# Tuning a minibinder against a Weeksellaceae DUF1018 protein

The target is a DUF1018 domain-containing protein from Weeksellaceae.

Target sequence: MATIKKLQTLFSKKGFTTEERHEVIYNFTGGRTQSSRELNRQELIDLCNALEGIKKSKTKLISTCLSILEVEGIHRPNEPILEFTEKGARPNPFGHLNKWMLERSIYKKPLAFHSVSELEVLLRQLHKLAENNKKSAKKFGNKAYWNKADKLKNLN

Starting binder sequence: SIEELEEILEEMNVFLLYLFMLRKKLKKSGKGNEEAIEIVEEMLEKMLIMIEIFQGYIKRVKASQ

A model of the two together, with the target as the first chain:
Amino acid sequence: MATIKKLQTLFSKKGFTTEERHEVIYNFTGGRTQSSRELNRQELIDLCNALEGIKKSKTKLISTCLSILEVEGIHRPNEPILEFTEKGARPNPFGHLNKWMLERSIYKKPLAFHSVSELEVLLRQLHKLAENNKKSAKKFGNKAYWNKADKLKNLN
Amino acid sequence: SIEELEEILEEMNVFLLYLFMLRKKLKKSGKGNEEAIEIVEEMLEKMLIMIEIFQGYIKRVKASQ
């Protein structure tokens, strides 16, 4: 049940200061108000749902996804893609990750934009990918999807 | 413009990924980092909330056009 009391409890559990709560509400309402008392019913529901969606499990799900992606050679933060700007070359450690997320992942969007339920589906995709790579490596002398073993050898 | 808002959202995505990278580096170095790791974990939770709220804002702006 989405109430002002529930919203205040969620803010407290998440460690938001009074100033932080005002800023969140201000941005959420597009600059209309800083006061939780001025939220309409739908805004109250949406903000409570947003705060509940940010549980330890969401952080843990993202961290687990990143770990699998790194082990499988998709996320390569130590091999950044160089981006050339007017200020010079700037390394992007997330370039390989973001490319795979946009082109090959089930929802085709950046990792940060997933809901908890979407992260659970993505995690199942990643577990299947890891399992298939293990089966291929055993069956075909370390040949796997993306040839990850060969890519890792070639990079060293 | 909507393009500017989406560029901001993408920068928030990158910032979140740097926070995950920082947490991993702190855990890997091993000792004396427990308070820093807790701070980063709080920053991660707050950033995820702000990203979700900002996505909702962009959707409402798009719907009003």
């Amino acid at each position: 049940m989405a109430t002002i009391k529930k919203l205040q409890t969620l803010f407290s559990k998440k460690g938001f200061t009074t100033e932080e709560r005002h800023e969140v509400i201000y941005n959420f309402t597009g600059g209309r108000t800083q006061s939780s008392r001025e939220l309409n019913r739908q805004e109250l529901i949406d903000l409570c749902n947003a705060l509940e969606g940010i549980k330890k499990s969401k952080t843990k799900l993202i961290s687990t996804c990143l770990s699998i992606l790194e082990v499988e050679g998709i996320h390569r933060p130590n091999e950044p893609i160089l981006e050339f700007t007017e200020k010079g070359a700037r390394p992007n450690p997330f370039g390989h990750l973001n490319k795979w997320m946009l082109e090959r992942s089930i929802y085709k969007k950046p990792l940060a934009f997933h809901s908890v339920s979407e992260l659970e589906v993505l995690l199942r995709q990643l577990h299947k990918l890891a399992e298939n790579n293990k089966k291929s490596a055993k069956k075909f002398g370390n040949k796997a999807y993306w040839n990850k073993a060969d890519k890792l050898k070639n990079l060293n | 413009s909507i393009e500017e808002l989406e560029e901001i959202l993408e920068e928030m995505n990158v910032f979140l990924l740097y926070l995950f990278m920082l947490r991993k580096k702190l855990k890997k170095s091993g000792k004396g980092n427990e308070e820093a790791i807790e701070i980063v974990e709080e920053m991660l939770e707050k950033m995820l909330i702000m990203i979700e709220i900002f996505q909702g804002y962009i959707k409402r702006v798009k719907a009003s056009q």

Nothing here comes from a binding experiment: every structure and every outcome is a prediction.

## The binder's two helices

Problem 1: With L17R and I53M, is predicted binding tightened or loosened?

Solution: Loosened a great deal, by the look of the prediction. In the starting design, our first baseline, binder Leu17 rests against target Phe94 and Leu97, and binder Ile53 against target Phe28 and Leu47. The variant cannot be placed reliably on the target. A charged arginine is plausibly a poor match for that nonpolar patch, but the methionine may share the blame. Neither mutation is kept.

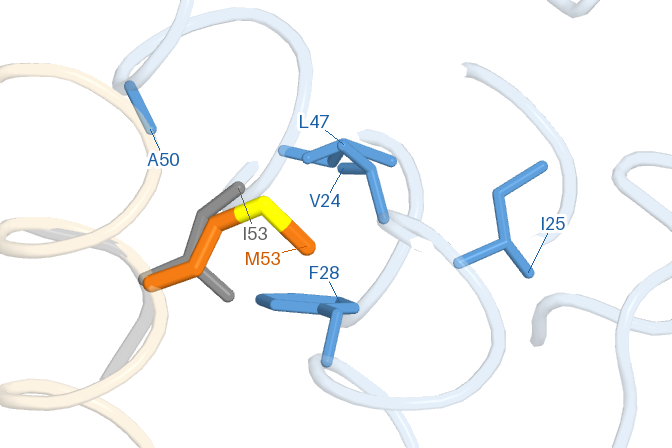
Binder mutation I53M, with the old side chain in gray, the new one in orange, and target residues including Phe28, Leu47 and Ala50 in blue. Only one of the repeated predictions is pictured each time, with dashes for its possible hydrogen bonds; some don't hold up in repeat predictions, and the text doesn't count them.

Problem 2: For the variant with R23K and L48F, which way does predicted binding move, if at all?

Solution: The prediction shows no real movement. Binder Arg23 hydrogen-bonds to target Ser63, whereas lysine only grazes target Thr59. At binder position 48, phenylalanine retains leucine's contacts with target Lys58 and Ile62 and trades Ile54 for Thr59. A loss and a gain may be cancelling, or both changes may be unimportant. The baseline stays.

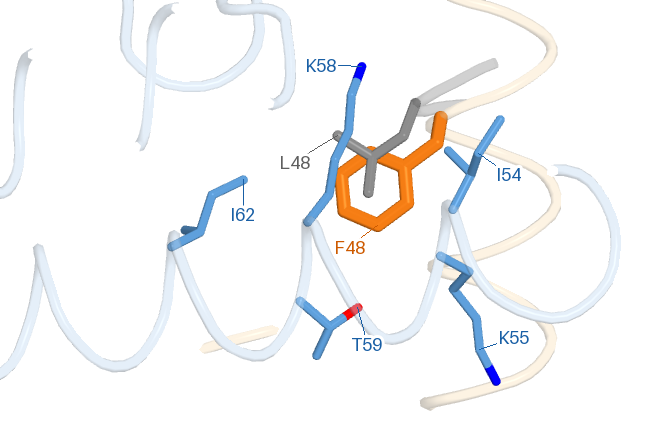
Binder mutation L48F beside target Ile54, Lys58, Thr59 and Ile62.

Problem 3: How is predicted binding affected by F20L and L48Q?

Solution: Negatively, according to the model. Binder Phe20 spreads across Thr59, Ile62, Ser63 and Leu66 on a target helix, and binder Leu48 also leans on target Ile62. The variant has no trustworthy pose to inspect. Shrinking one side chain and making the other polar probably erodes the nonpolar cover over this helix, though their effects cannot be separated. Both are dropped.

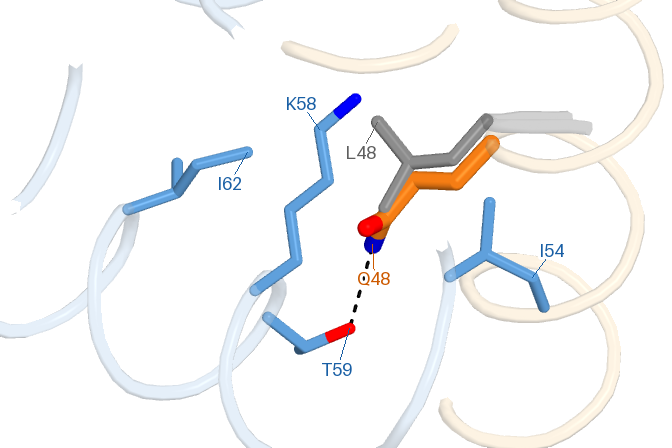
Binder mutation L48Q with target Ile54, Lys58, Thr59 and Ile62.

Problem 4: Is predicted binding lost with N13F and E45F?

Solution: Yes, computed binding declines sharply. Binder Asn13 sits against Ala112 and Phe113 in a target loop and hydrogen-bonds to the Ala112 backbone, while binder Glu45 touches target Ile54. Phenylalanine's side chain cannot make that bond and needs more room, which could explain the decline. With two mutations and no dependable pose, that remains a guess. The baseline is unchanged.

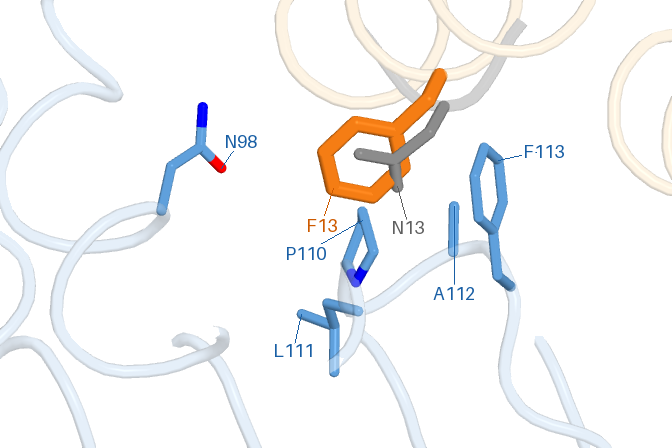
Binder mutation N13F near target Asn98, Pro110, Ala112 and Phe113.

Problem 5: Would V14N and K46T strengthen the binder's modelled grip?

Solution: Yes, binding is predicted to strengthen. Binder Val14 only brushes target Phe94, but asparagine hydrogen-bonds to target Asn98, a natural pairing of two amides. Binder Lys46 has glancing contacts with target Lys14, Gly15 and Phe16, and threonine makes no lasting ones.

The binder also shifts. Its Asn13 gains a hydrogen bond to target Asn98, its Leu17 reaches target Leu66, and its Glu45 meets target Lys55, while its Leu48 leaves target Ile62. The new hydrogen bonds are an appealing explanation, but neither mutation can take sole credit. Both enter the baseline.

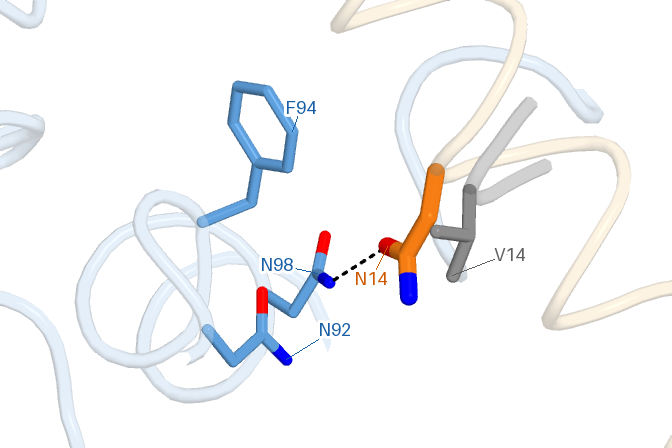
Binder mutation V14N facing target Asn92, Phe94 and Asn98.

Problem 6: Would L48F alone be a step backward for this binder?

Solution: No, it is a predicted step forward. Binder Leu48 now packs only against target Lys58, and the larger ring extends to target Thr59 and Ile62 as well. Binder Ile51 also picks up target Phe113. Fuller coverage of the target helix is the likely benefit. In trial 2, R23K may have masked it, or the earlier pose may have left less to gain. L48F joins the baseline.

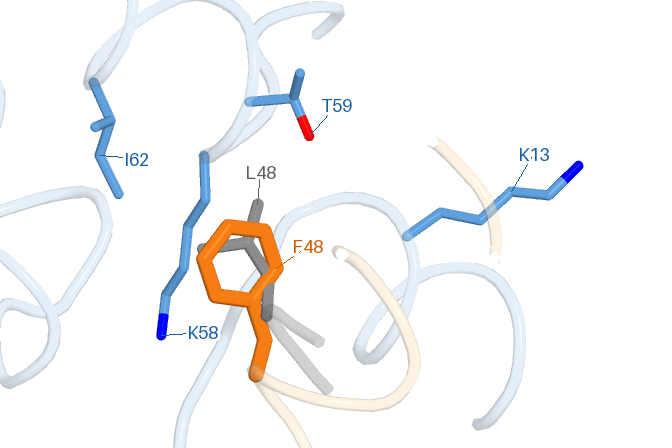
Binder mutation L48F alongside target Lys58, Thr59 and Ile62.

Problem 7: With K24Y and E52Y, does modelled binding tighten or loosen?

Solution: It loosens, going by the model. Binder Lys24 forms a salt bridge with target Glu70, and the uncharged tyrosine finds no steady partner. Binder Glu52 has no stable contact in this baseline, and its replacement just skims target Phe28. The pose moves too. Losing the charge pair is a reasonable suspect, although position 52 may also contribute. Neither mutation is retained.

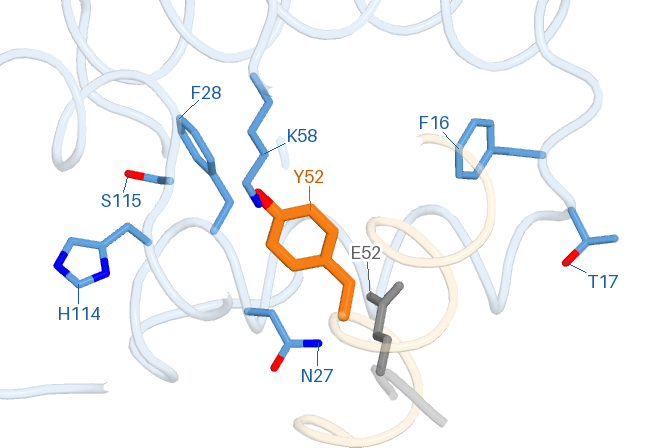
Binder mutation E52Y with target residues including Phe16, Phe28 and Lys58.

## The hydrophobic center and its neighbors

Problem 8: For N14F with L17Q, what is the direction of any predicted change?

Solution: Downward: computed binding deteriorates. At binder position 14, phenylalanine still touches target Phe94 but gives up the hydrogen bond to target Asn98. Binder Gln17 bonds to that asparagine instead, yet of leucine's target partners, Leu66, Phe94 and Leu97, it holds only Phe94. Binder Asn13 also loses its bonds to target Asn98 and Ala112, along with its packing on Ala112. The new bond apparently cannot repay these losses, and the baseline stands.

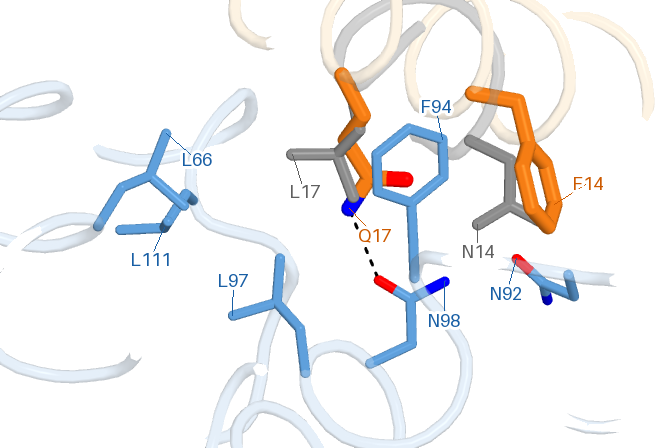
Binder mutations L17Q and N14F among target Leu66, Phe94, Leu97 and Asn98.

Problem 9: How does L17Y affect computed binding?

Solution: Very negatively, in the prediction. Like binder Leu17, tyrosine packs against target Phe94 and Leu97. It exchanges target Leu66 for Leu111 and adds a hydrogen bond to target Asn98. Those contacts do not explain so large a drop, though the site may simply be too snug for a long ring with a polar tip. Leucine stays.

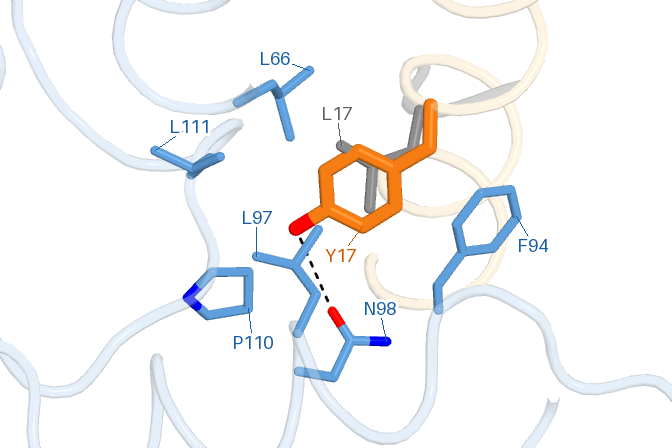
Binder mutation L17Y with target Leu66, Phe94, Leu97, Asn98 and Leu111.

Problem 10: Is any modelled binding lost with F20A?

Solution: Yes, binding is expected to decline. Binder Phe20 covers target Thr59, Ile62, Ser63 and Leu66, whereas alanine's methyl group scarcely reaches Ile62 and Leu66. Binder Arg23 also loses its hydrogen bond to target Ser63. Binder Leu17 gains target Leu111, but that seems a poor substitute for the ring's broad surface. The baseline keeps phenylalanine.

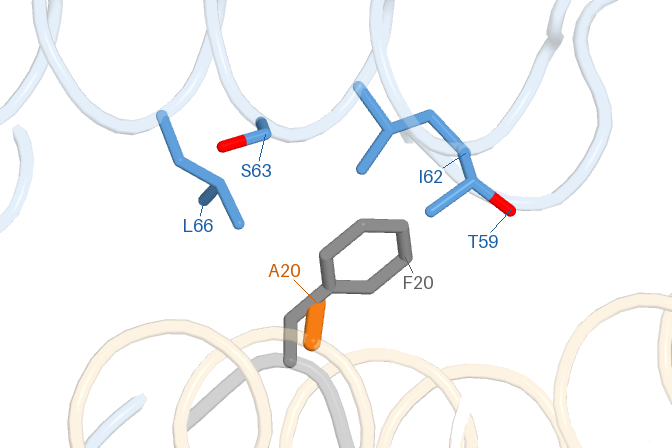
Binder mutation F20A opposite target Thr59, Ile62, Ser63 and Leu66.

Problem 11: Would Q55L strengthen the predicted hold on the target?

Solution: No, computed binding stays roughly where it was. Binder Gln55 lies against target Phe113, and leucine does the same. Glutamine's methylene groups may already supply all the packing this spot offers, so a greasier side chain adds little. The mutation is not adopted.

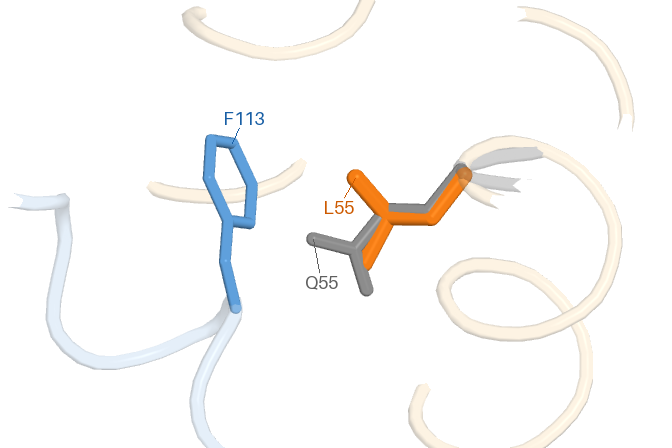
Binder mutation Q55L next to target Phe113.

Problem 12: Would F20V set this binder back?

Solution: Yes, predicted binding worsens. Valine at binder position 20 retains target Ile62, Ser63 and Leu66 but misses Thr59, and the pose changes. Binder Leu17 swaps target Leu97 for Leu111, binder Arg23 loses its bond to target Ser63, and binder Lys24 trades its salt bridge with target Glu70 for a hydrogen bond to target Ser67. Together with the alanine result, this suggests that position 20 needs size as well as hydrophobicity. Phenylalanine remains.

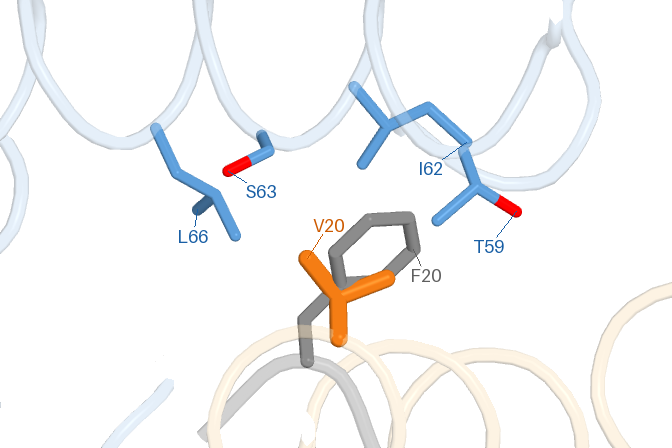
Binder mutation F20V beside target Thr59, Ile62, Ser63 and Leu66.

Problem 13: With L16R, is the computed interaction tighter or looser?

Solution: Far looser, as modelled. Binder Leu16 nestles against target Ala112, and the arginine variant yields no convincing bound arrangement. Alanine's side chain offers nothing to balance a charge, so the likely trouble is a long, charged group forced into a small nonpolar contact. The baseline holds.

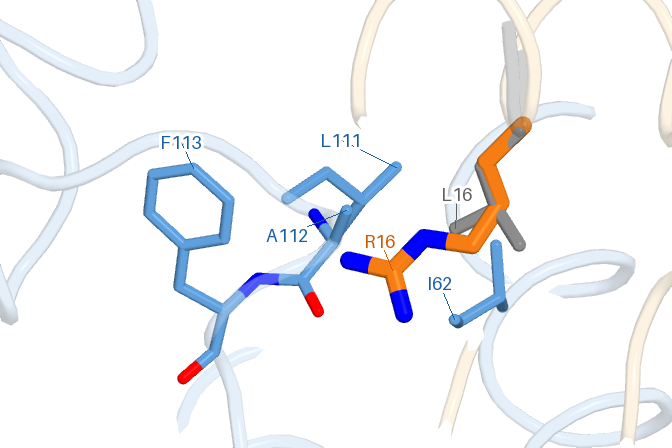
Binder mutation L16R near target Ile62, Leu111, Ala112 and Phe113.

## Polar contacts and the rim

Problem 14: For the N14Y variant, does predicted binding go up, down or neither way?

Solution: Neither way, in the prediction. Tyrosine preserves binder Asn14's packing on target Phe94 and its hydrogen bond to target Asn98, and it also touches and bonds to target Asn92. Meanwhile, binder Asn13 loses its bond to target Asn98, and binder Leu17 slips off target Leu66. The gains and losses seem to balance, and asparagine stays in the baseline.

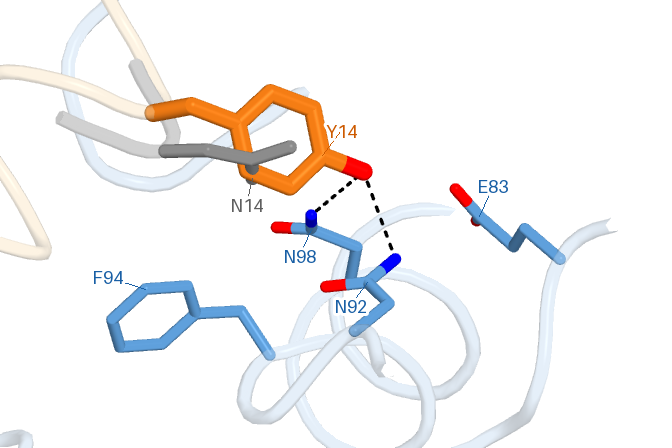
Binder mutation N14Y with target Glu83, Asn92, Phe94 and Asn98.

Problem 15: How is modelled binding affected by E52N?

Solution: Negatively, and by a wide predicted margin. Neither glutamate nor asparagine at binder position 52 holds a steady contact with the target, so direct contacts do not explain this. The pose does shift. The negative charge might help orient the binder, or asparagine, a poor helix former, might unsettle its second helix. Glutamate is retained.

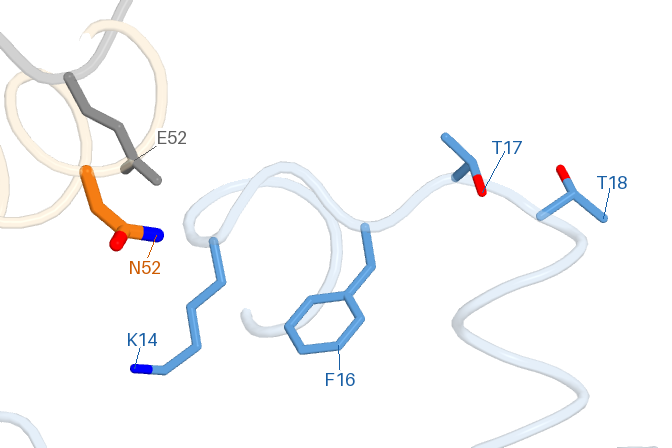
Binder mutation E52N with target Lys14, Phe16, Thr17 and Thr18.

Problem 16: Is computed binding lost with L44I?

Solution: No, it is predicted to be preserved. Binder Leu44 makes only faint contact with target Thr59, as does isoleucine. Swapping one nonpolar isomer for another probably matters little at such a marginal contact. The baseline is left alone.

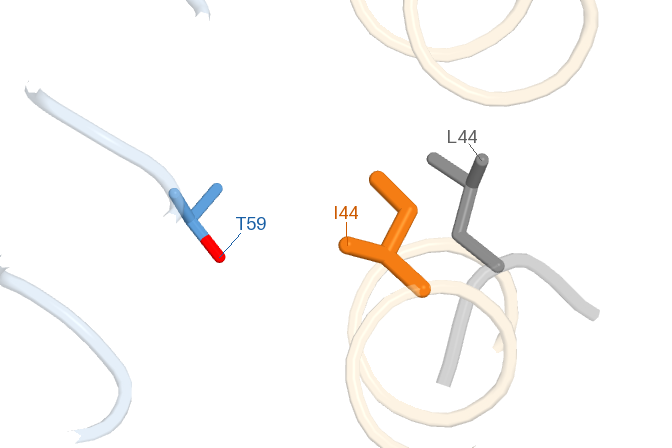
Binder mutation L44I near target Thr59.

Problem 17: Would N14H and I51M give the binder a firmer predicted grip?

Solution: No, the modelled grip weakens greatly. At binder position 14, histidine stays on target Phe94 but lacks asparagine's bond to target Asn98. At position 51, methionine keeps isoleucine's contact with target Phe113 and adds target Ala112. Binder Asn13 loses its packing on target Pro110 and its hydrogen bonds to target Asn98 and the Ala112 backbone. Disruption of this polar network probably accounts for the drop, though either mutation could cause it. Both are discarded.

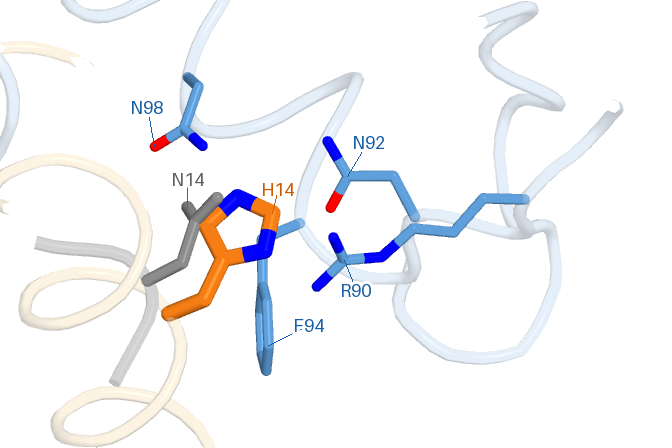
Binder mutation N14H among target Arg90, Asn92, Phe94 and Asn98.

Problem 18: Would L9K be a step backward?

Solution: No, the prediction makes it a step forward. Binder Leu9 touches target Phe113, and lysine keeps that contact while also reaching target Pro110, although binder Asn13 comes off target Phe113. No new salt bridge appears. Lysine's long carbon chain may lie along the target loop while its charged tip stays in water. L9K is carried into the baseline.

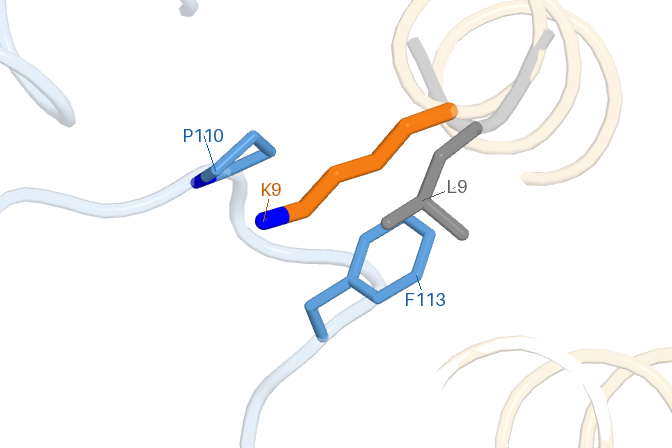
Binder mutation L9K beside target Pro110 and Phe113.

Problem 19: On this baseline, does L44I tighten or loosen predicted binding?

Solution: Seemingly neither, by the model's account. Leucine and isoleucine at binder position 44 again just brush target Thr59. Binder Met21 loses its contact with target Pro93, at no evident cost. The mutation is not kept.

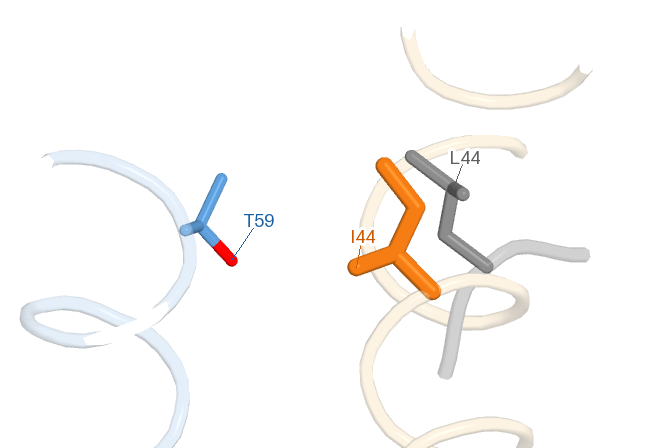
Binder mutation L44I shown with target Thr59.

## The whole interface

The best design of the series carries L9K, V14N, K46T and L48F. It ranks far above the start in predicted binding, and its interface is modelled with confidence.

Final binder sequence: SIEELEEIKEEMNNFLLYLFMLRKKLKKSGKGNEEAIEIVEEMLETMFIMIEIFQGYIKRVKASQ

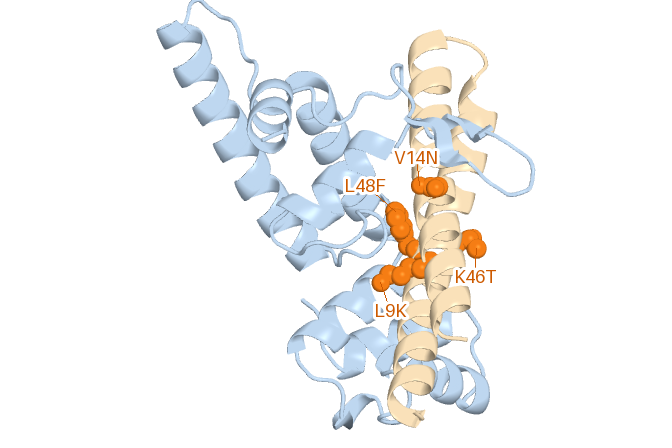
The whole final complex, with the target in pale blue, the binder in pale orange, and side chains that differ from the start as orange spheres.

So what does this target want? The predictions favor a nonpolar center on the binder's first helix. That means leucine at 16 against target Ala112, leucine at 17 among target Leu66, Phe94 and Leu97, and a broad phenylalanine at 20 across target Thr59, Ile62, Ser63 and Leu66. Another phenylalanine at 48, on the second helix, covers target Lys58 and Ile62. Binder Tyr18 and Met21 add packing on target Pro93 and Phe94, though no trial varies them.

Around that center, the predictions favor well-placed polar groups. Binder Asn13 bonds to the backbone of target Ala112, and position 14 does best with a side chain that bonds to target Asn98, whether asparagine or tyrosine. Binder Arg23 and Lys24 pair with target Ser63 and Glu70, respectively, although neither is tested alone. Lysine is preferred to leucine at binder position 9, while positions 44 and 55 tolerate the swaps tried.

On the binder, the predictions argue against arginine at 16, tyrosine at 17, smaller side chains at 20, and asparagine in place of Glu52, even though that residue has no steady target contact. Less certainly, since the evidence comes from paired mutations, they also discourage charged or amide side chains at 17 and changes that break the bond between binder Asn13 and the target's loop.